# Side-chain requirements of a minibinder for a bacterial plasmid stabilization system protein

The binding site on this bacterial plasmid stabilization system protein poses a problem of mixed chemistry. A strand offers backbone groups for hydrogen bonding, while the adjoining helices intersperse aliphatic and aromatic side chains with acidic ones. A binder must cover the nonpolar surface without stripping water from polar groups that it cannot satisfy.

Target sequence: MDYKIIWSPEALEDIDAIGEYIARDSAFYAESTVNKIYETPQSLIHFPKSGRVVPEIGDAAIRELYVFQYRLIYEIKGKEIYILTVIHGKRLLDKDQI

Starting sequence of the 86-residue minibinder: MKPPRIYLQVSRDGIKLKGAKDGKDIEEAKKMGEEALEKVKEKVKEPTIESYIEALEEVLKEYTGEEDEAIRLALRQAIRMARALQ

Co-folded model of the target and the binder:
């Protein structure tokens, strides 16, 4: 039985903010970036551990995928994959945030 | 003064309200989201991603006023999410 993707409200808010930021310069790039962020974690349904462990956290259950310059942070809980937040690649994840 | 934000998620199991944030009246935003979600559920013909997209797009057409911006954004986000599942 495959895993399920569950988006947190915080991650959905992050995607909106990313899209709005990029759209200031390019509506096309904003749309393609947002679509890629939604698409990329779908592979986790089959390969939940394919993302790298978030180095600043060091917990094997908390992992990341890169989408362009963004880090998609997720947590594996049983058969569910929670997308916790999407942050810029230069930004460190705050342990209290998750 | 931040406008309210409403969040939906589409999955193969259906469409769900994830919550509402910001704005002066979060409970009113949640009610708007629940109302829109009920309209979407009424238009879903089959339990498929394609049917969810069609229902979401049809309901989106009903929200044309300035006060509907938060729900239009939520529906557009849901449509983008659903398209990524195809």
């Amino acid at each position: 039985m495959d895993y399920k993707i569950i988006w947190s409200p915080e991650a959905l808010e992050d995607i909106d903010a990313i899209g709005e930021y990029i759209a200031r310069d390019s509506a096309f790039y904003a749309e393609s970036t947002v679509n890629k962020i939604y698409e990329t974690p779908q592979s986790l349904i089959h390969f939940p551990k394919s993302g790298r462990v978030v180095p600043e956290i060091g917990d094997a259950a908390i992992r990341e995928l890169y989408v362009f310059q963004y880090r998609l942070i997720y947590e594996i809980k049983g058969k569910e994959i929670y997308i916790l937040t999407v942050i810029h690649g230069k930004r460190l994840l705050d342990k209290d945030q998750i | 003064m931040k406008p309210p934000r409403i969040y939906l998620q589409v999955s193969r199991d259906g469409i769900k309200l994830k919550g509402a944030k910001d704005g002066k009246d979060i409970e009113e935003a949640k009610k708007m989201g629940e109302e829109a979600l009920e309209k979407v559920k009424e238009k879903v013909k089959e339990p498929t991603i394609e049917s969810y997209i069609e229902a979401l797009e049809e309901v989106l057409k009903e929200y044309t006023g300035e006060e509907d911006e938060a729900i239009r954004l939520a529906l557009r986000q849901a449509i983008r999410m659903a398209r990524a599942l195809q």

All structures and binding changes described here are computational predictions rather than experimental observations. Initially, the binder's first strand meets target I5, W7, L12 and E13, while its third helix lies around target Y38. Each design mutates the parent sequence, meaning the best one found up to that point. Target residues are always identified as such, and all others belong to the binder.

1. Our calculations indicate that R5→L strongly disfavors complex formation. R5, on the first strand, has no persistent target contact, yet the leucine variant cannot be reliably placed on the target. Losing a positive charge near an acidic surface may matter, but direct contacts do not explain the result.

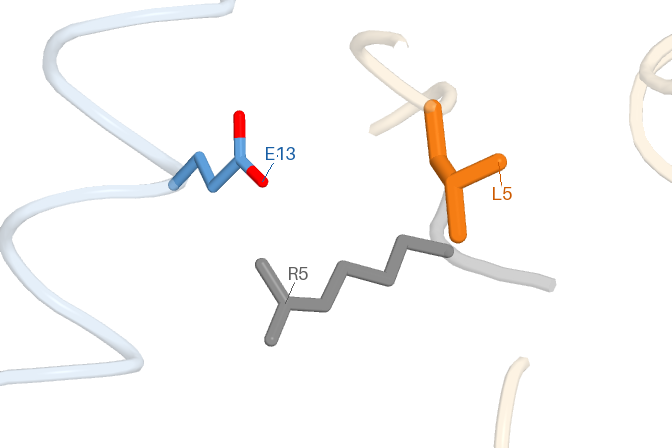
R5→L is overlaid on the parent's pose near target E13, with the old side chain gray, the new one orange and target residues blue. Here and below, any dashes link polar atoms that lie close in one sampled model; the description keeps to bonds found in a majority of the models.

2. With S11→T, the binder is expected to bind more tightly. The loop serine makes no lasting contact, whereas threonine rests against target K4. Its extra methyl group plausibly suits the aliphatic stem of the lysine. Although Q77 loses its hydrogen bond to target Y38 and L85 leaves target Q42, T11 is carried forward.

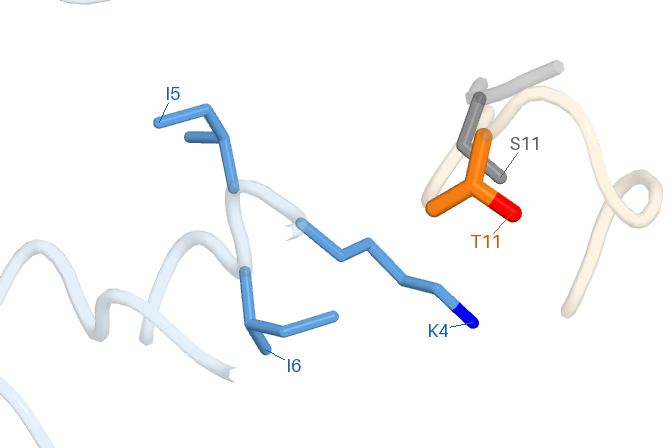
S11→T is shown with target K4, I5 and I6.

3. Once R80→F is made, the predicted interaction is severely undermined. Arginine, on the third helix, lies against target V34 and Y38, while phenylalanine yields no well-defined complex. A rigid ring may be a poor substitute for a flexible chain that can pack while leaving its charged tip hydrated.

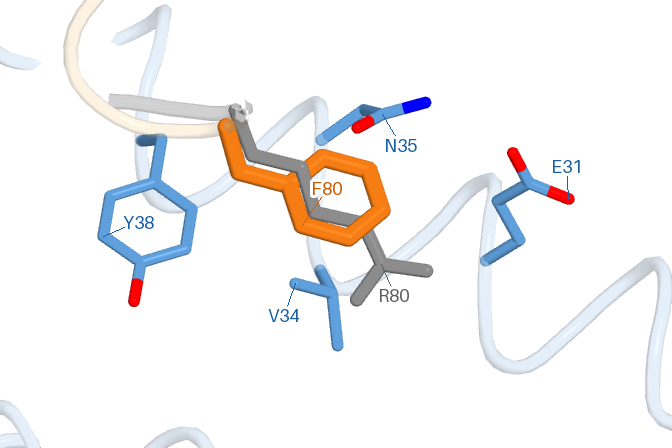
R80→F is shown with target E31, V34, N35 and Y38.

4. With Y7→E, the modelled binder holds the target less firmly. The first-strand tyrosine covers target L12 and E13, whereas glutamate packs only against target P9. The mutation probably sacrifices useful aromatic surface while bringing negative charge toward an acidic helix.

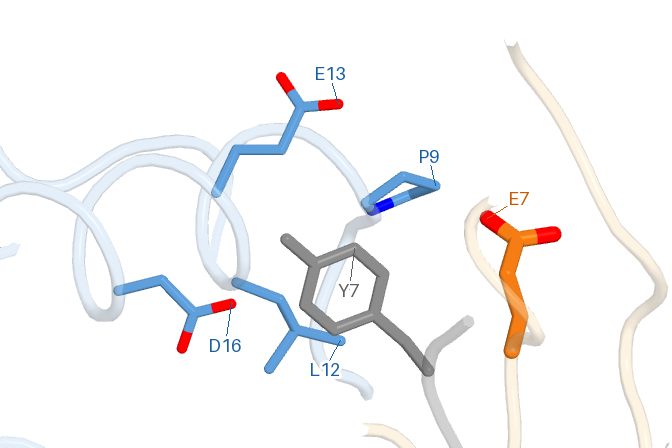
Y7→E is shown with target P9, L12, E13 and D16.

5. The calculations indicate that K18→V favors complex formation. In the parent, this second-strand lysine only grazes target I6 and W7, but valine nestles against target S8, P9 and L12. A compact, β-branched residue seems to suit both the strand and this largely nonpolar patch. Elsewhere, A84 shifts from target E39 to target N35, and L85 regains target Q42. V18 joins the parent sequence.

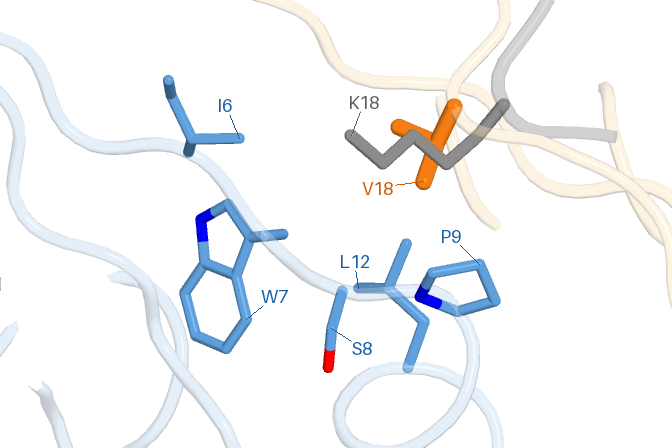
K18→V is shown with target I6, W7, S8, P9 and L12.

6. With Q77→E, binding is expected to be much weaker. The third-helix glutamine only brushes target L12 and Y38, and glutamate gains a hydrogen bond to the latter. That bond may not repay the cost of partly burying a charge. Q9 also loses its hydrogen bond to the backbone of target I5.

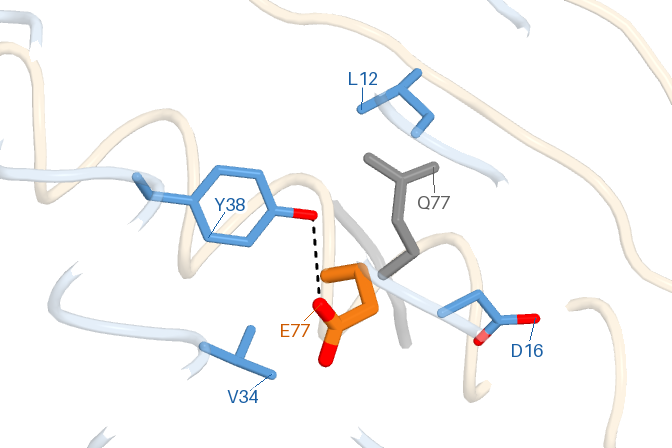
Q77→E is shown with target L12, D16, V34 and Y38.

7. Once R12→E + K16→E + Y52→I are made, the computed interaction is strengthened. On the second strand, K16 scarcely reaches target I6, whereas E16 forms a salt bridge with target K4, against which T11 packs anew. Loop position 12, previously without stable contact, now places a like charge near target D2, and position 52 on the second helix engages the target in neither form. The salt bridge is the likeliest benefit, although this design cannot isolate it. All three mutations are retained.

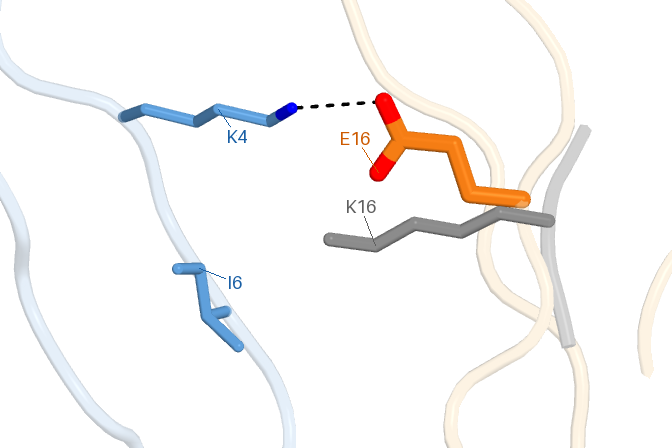
K16→E is shown with target K4 and I6.

8. With D22→N, the binder is predicted to hold the target about as firmly. The loop aspartate sits near the like charge of target E13, which the neutral asparagine only skims, and Y7 gains a hydrogen bond to target D16. The original repulsion may be largely screened by water. The parent sequence keeps D22.

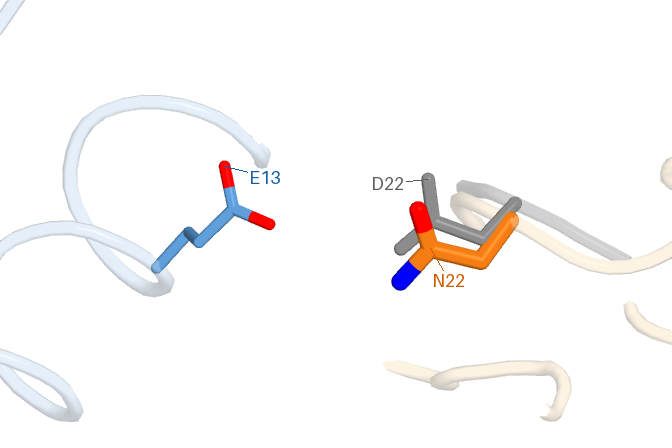
D22→N is shown with target E13.

9. By our calculations, Q9→M strongly disfavors the complex. The first-strand glutamine packs against target W7 and hydrogen-bonds to its backbone. Methionine contacts target I6 and W7 but forfeits that bond, and the contacts of Y7 with target P9 and T11 with target K4 disappear. Added nonpolar contact apparently cannot replace the fit of the amide.

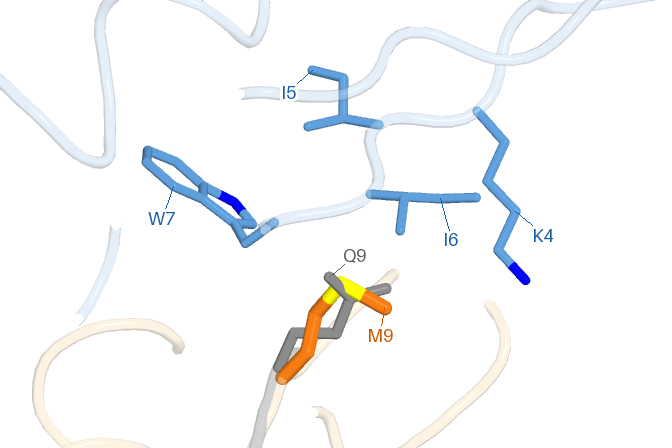
Q9→M is shown with target K4, I5, I6 and W7.

10. With R80→W, the binder is expected to bind less tightly. Tryptophan retains arginine's contacts with target V34 and Y38, reaches target E31 and hydrogen-bonds to target N35, so the contacts alone do not explain the decline. Taken with the phenylalanine variant, it suggests that positive charge or flexibility matters more here than aromatic bulk.

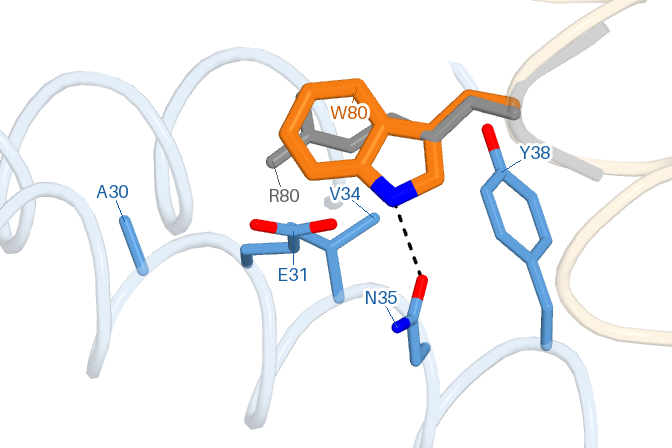
R80→W is shown with target E31, V34, N35 and Y38.

11. Once Q9→R is introduced, the modelled interaction is greatly weakened. Arginine keeps the packing and backbone hydrogen bond at target W7 and adds contact with target I6. However, target K4 loses both its packing with T11 and its salt bridge with E16. The backbone bond is evidently insufficient, and a longer, cationic residue may disturb the arrangement around that lysine.

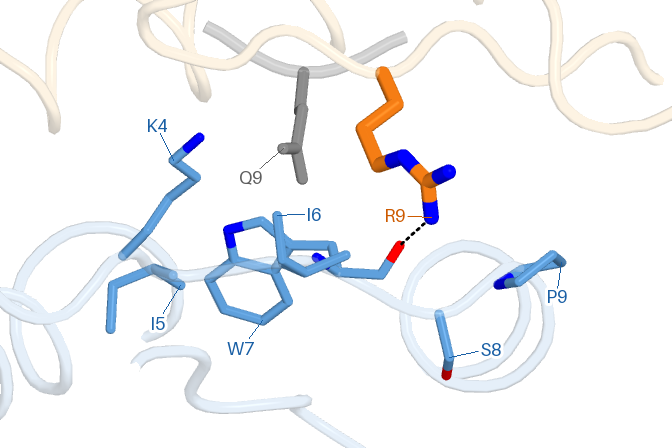
Q9→R is shown with target residues K4 through P9.

12. With Y7→T + L8→D + D13→Y, the binder's predicted hold is far weaker, and no credible bound arrangement emerges. In the parent, Y7 covers target P9, L12 and E13, L8 lightly touches target L12, and loop residue D13 forms a salt bridge with target K4. Lost packing, a charge that destabilizes the first strand and the missing ion pair could each contribute.

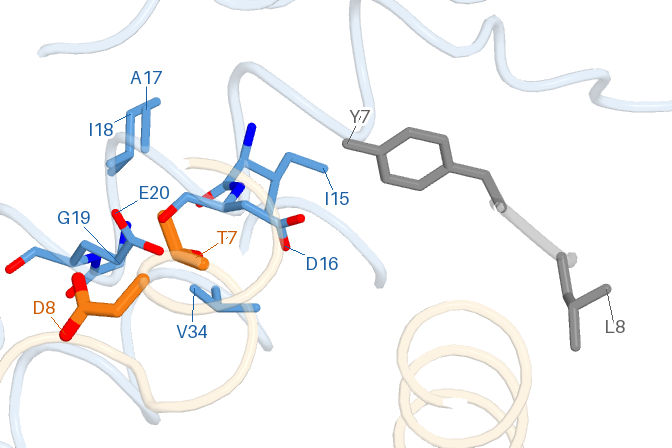
Y7→T + L8→D are overlaid on the parent's pose, with target I15 through E20 and target V34.

13. The calculations indicate that V18→I strongly disfavors association. Valine contacts target S8, P9 and L12, but isoleucine keeps only the proline. Q9 also ceases to pack against target W7, as does K21 against target P9. One additional carbon appears enough to unsettle a closely fitted surface.

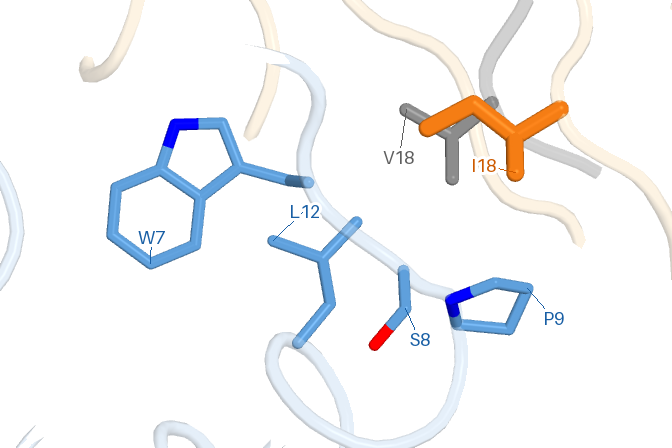
V18→I is shown with target W7, S8, P9 and L12.

14. With L8→I + Q9→H + D22→E, much looser binding is expected. Position 8 loses its marginal contact with target L12, and position 22 still presents a like charge to target E13. Histidine preserves glutamine's interactions with target W7 and, like methionine and arginine, adds target I6. Meanwhile V18 separates from target S8 and P9, and Y7 from target E13, suggesting a shift of the strands that cannot be assigned to one mutation.

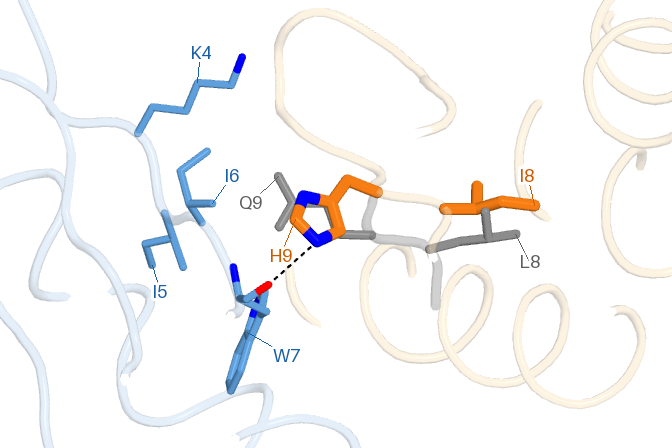
L8→I + Q9→H are shown with target K4, I5, I6 and W7.

15. Once Y7→K + V18→P + A84→W are made, the predicted interaction is severely undermined, leaving the binding geometry unresolved. Y7 and V18 ordinarily share target P9 and L12, while A84 on the third helix sits against target N35 and Y38. Lysine removes the ring, proline may disrupt strand pairing and tryptophan may crowd the helix contact, but their effects are inseparable here.

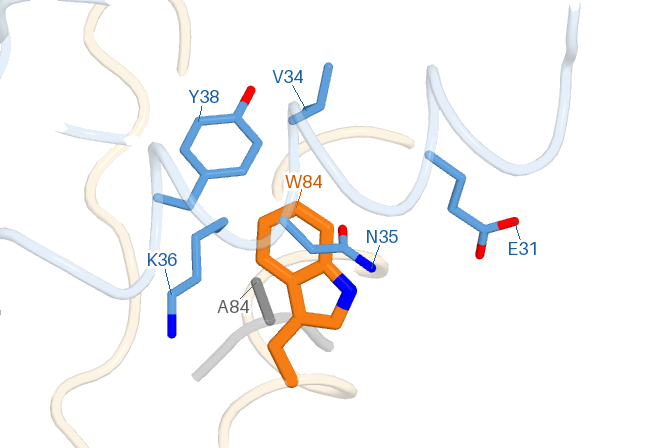
A84→W is overlaid on the parent's pose, with target E31, V34, N35, K36 and Y38.

16. With V18→I + A20→V + Q77→S, the modelled binder grips the target far less firmly. Isoleucine again retains only target P9, and position 20 on the second strand remains uninvolved. Position 77 trades faint contact with target L12 and Y38 for equally faint contact with target D16 and Y38. New salt bridges join R5 to target E20 and R80 to target E31, but that between E16 and target K4 breaks. Given its effect alone, V18→I could account for the outcome.

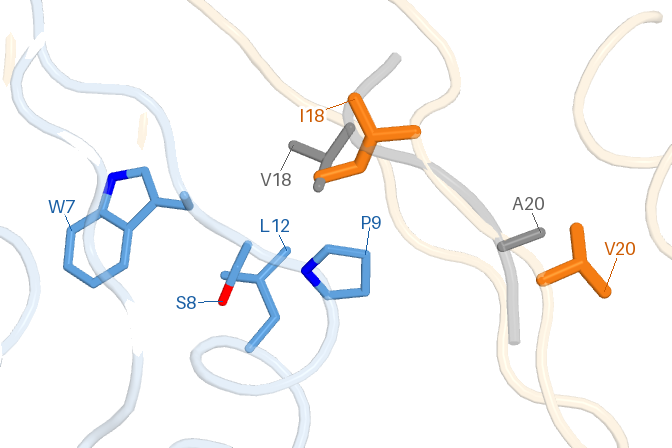
V18→I + A20→V are shown with target W7, S8, P9 and L12.

17. Our calculations indicate that Y7→F + Q9→M + K21→R strongly disfavor complex formation. F7 reproduces the tyrosine's packing, and R21 on the second strand keeps the lysine's contact with target P9 and salt bridge with target E13. Methionine again lacks the hydrogen bond to the target W7 backbone, while T11 and D13 release target K4 and V18 leaves target L12. Q9→M is the probable cause, since it is damaging by itself.

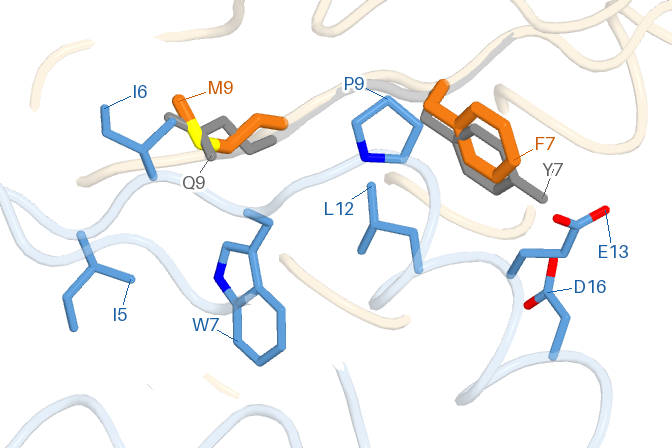
Y7→F + Q9→M are shown with target I6, W7, P9, L12 and E13.

The best sequence overall is design 7, which carries S11→T + R12→E + K16→E + K18→V + Y52→I and is predicted to bind far better than the starting minibinder.

Final sequence: MKPPRIYLQVTEDGIELVGAKDGKDIEEAKKMGEEALEKVKEKVKEPTIESIIEALEEVLKEYTGEEDEAIRLALRQAIRMARALQ

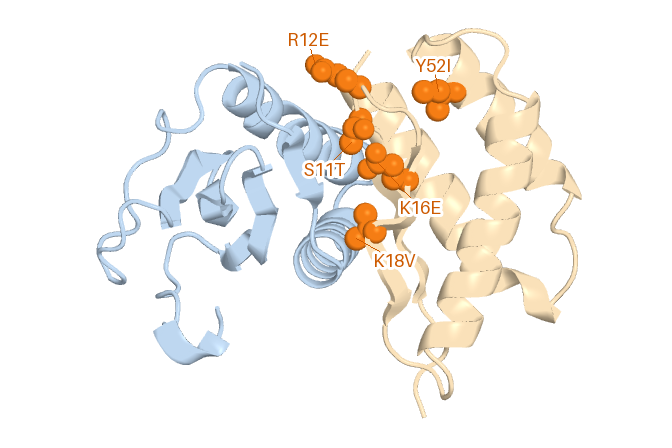
The final complex is shown with the target pale blue, the binder pale orange and side chains that differ from the start as orange spheres.

Along the target's strand, the predictions favor glutamine at binder position 9, hydrogen-bonded to the backbone of target W7. They also favor surrounding target K4 with threonine at 11 and acidic residues at 13 and 16, although the two acids are never varied alone. Over target P9 and L12, they favor a compact valine at 18 and an aromatic ring at 7, with a basic residue at 21 pairing with target E13. The third helix covers target Y38 through R80, M81 and A84.

The predictions argue against enlarging V18 even to isoleucine, replacing Q9 with methionine or arginine, placing glutamate at 7 or 77, or making position 80 aromatic. They also prefer arginine to leucine at position 5, where it forms a salt bridge with target D16 in the final complex. Across this site, a close fit with well-placed charges appears to count for more than added contact.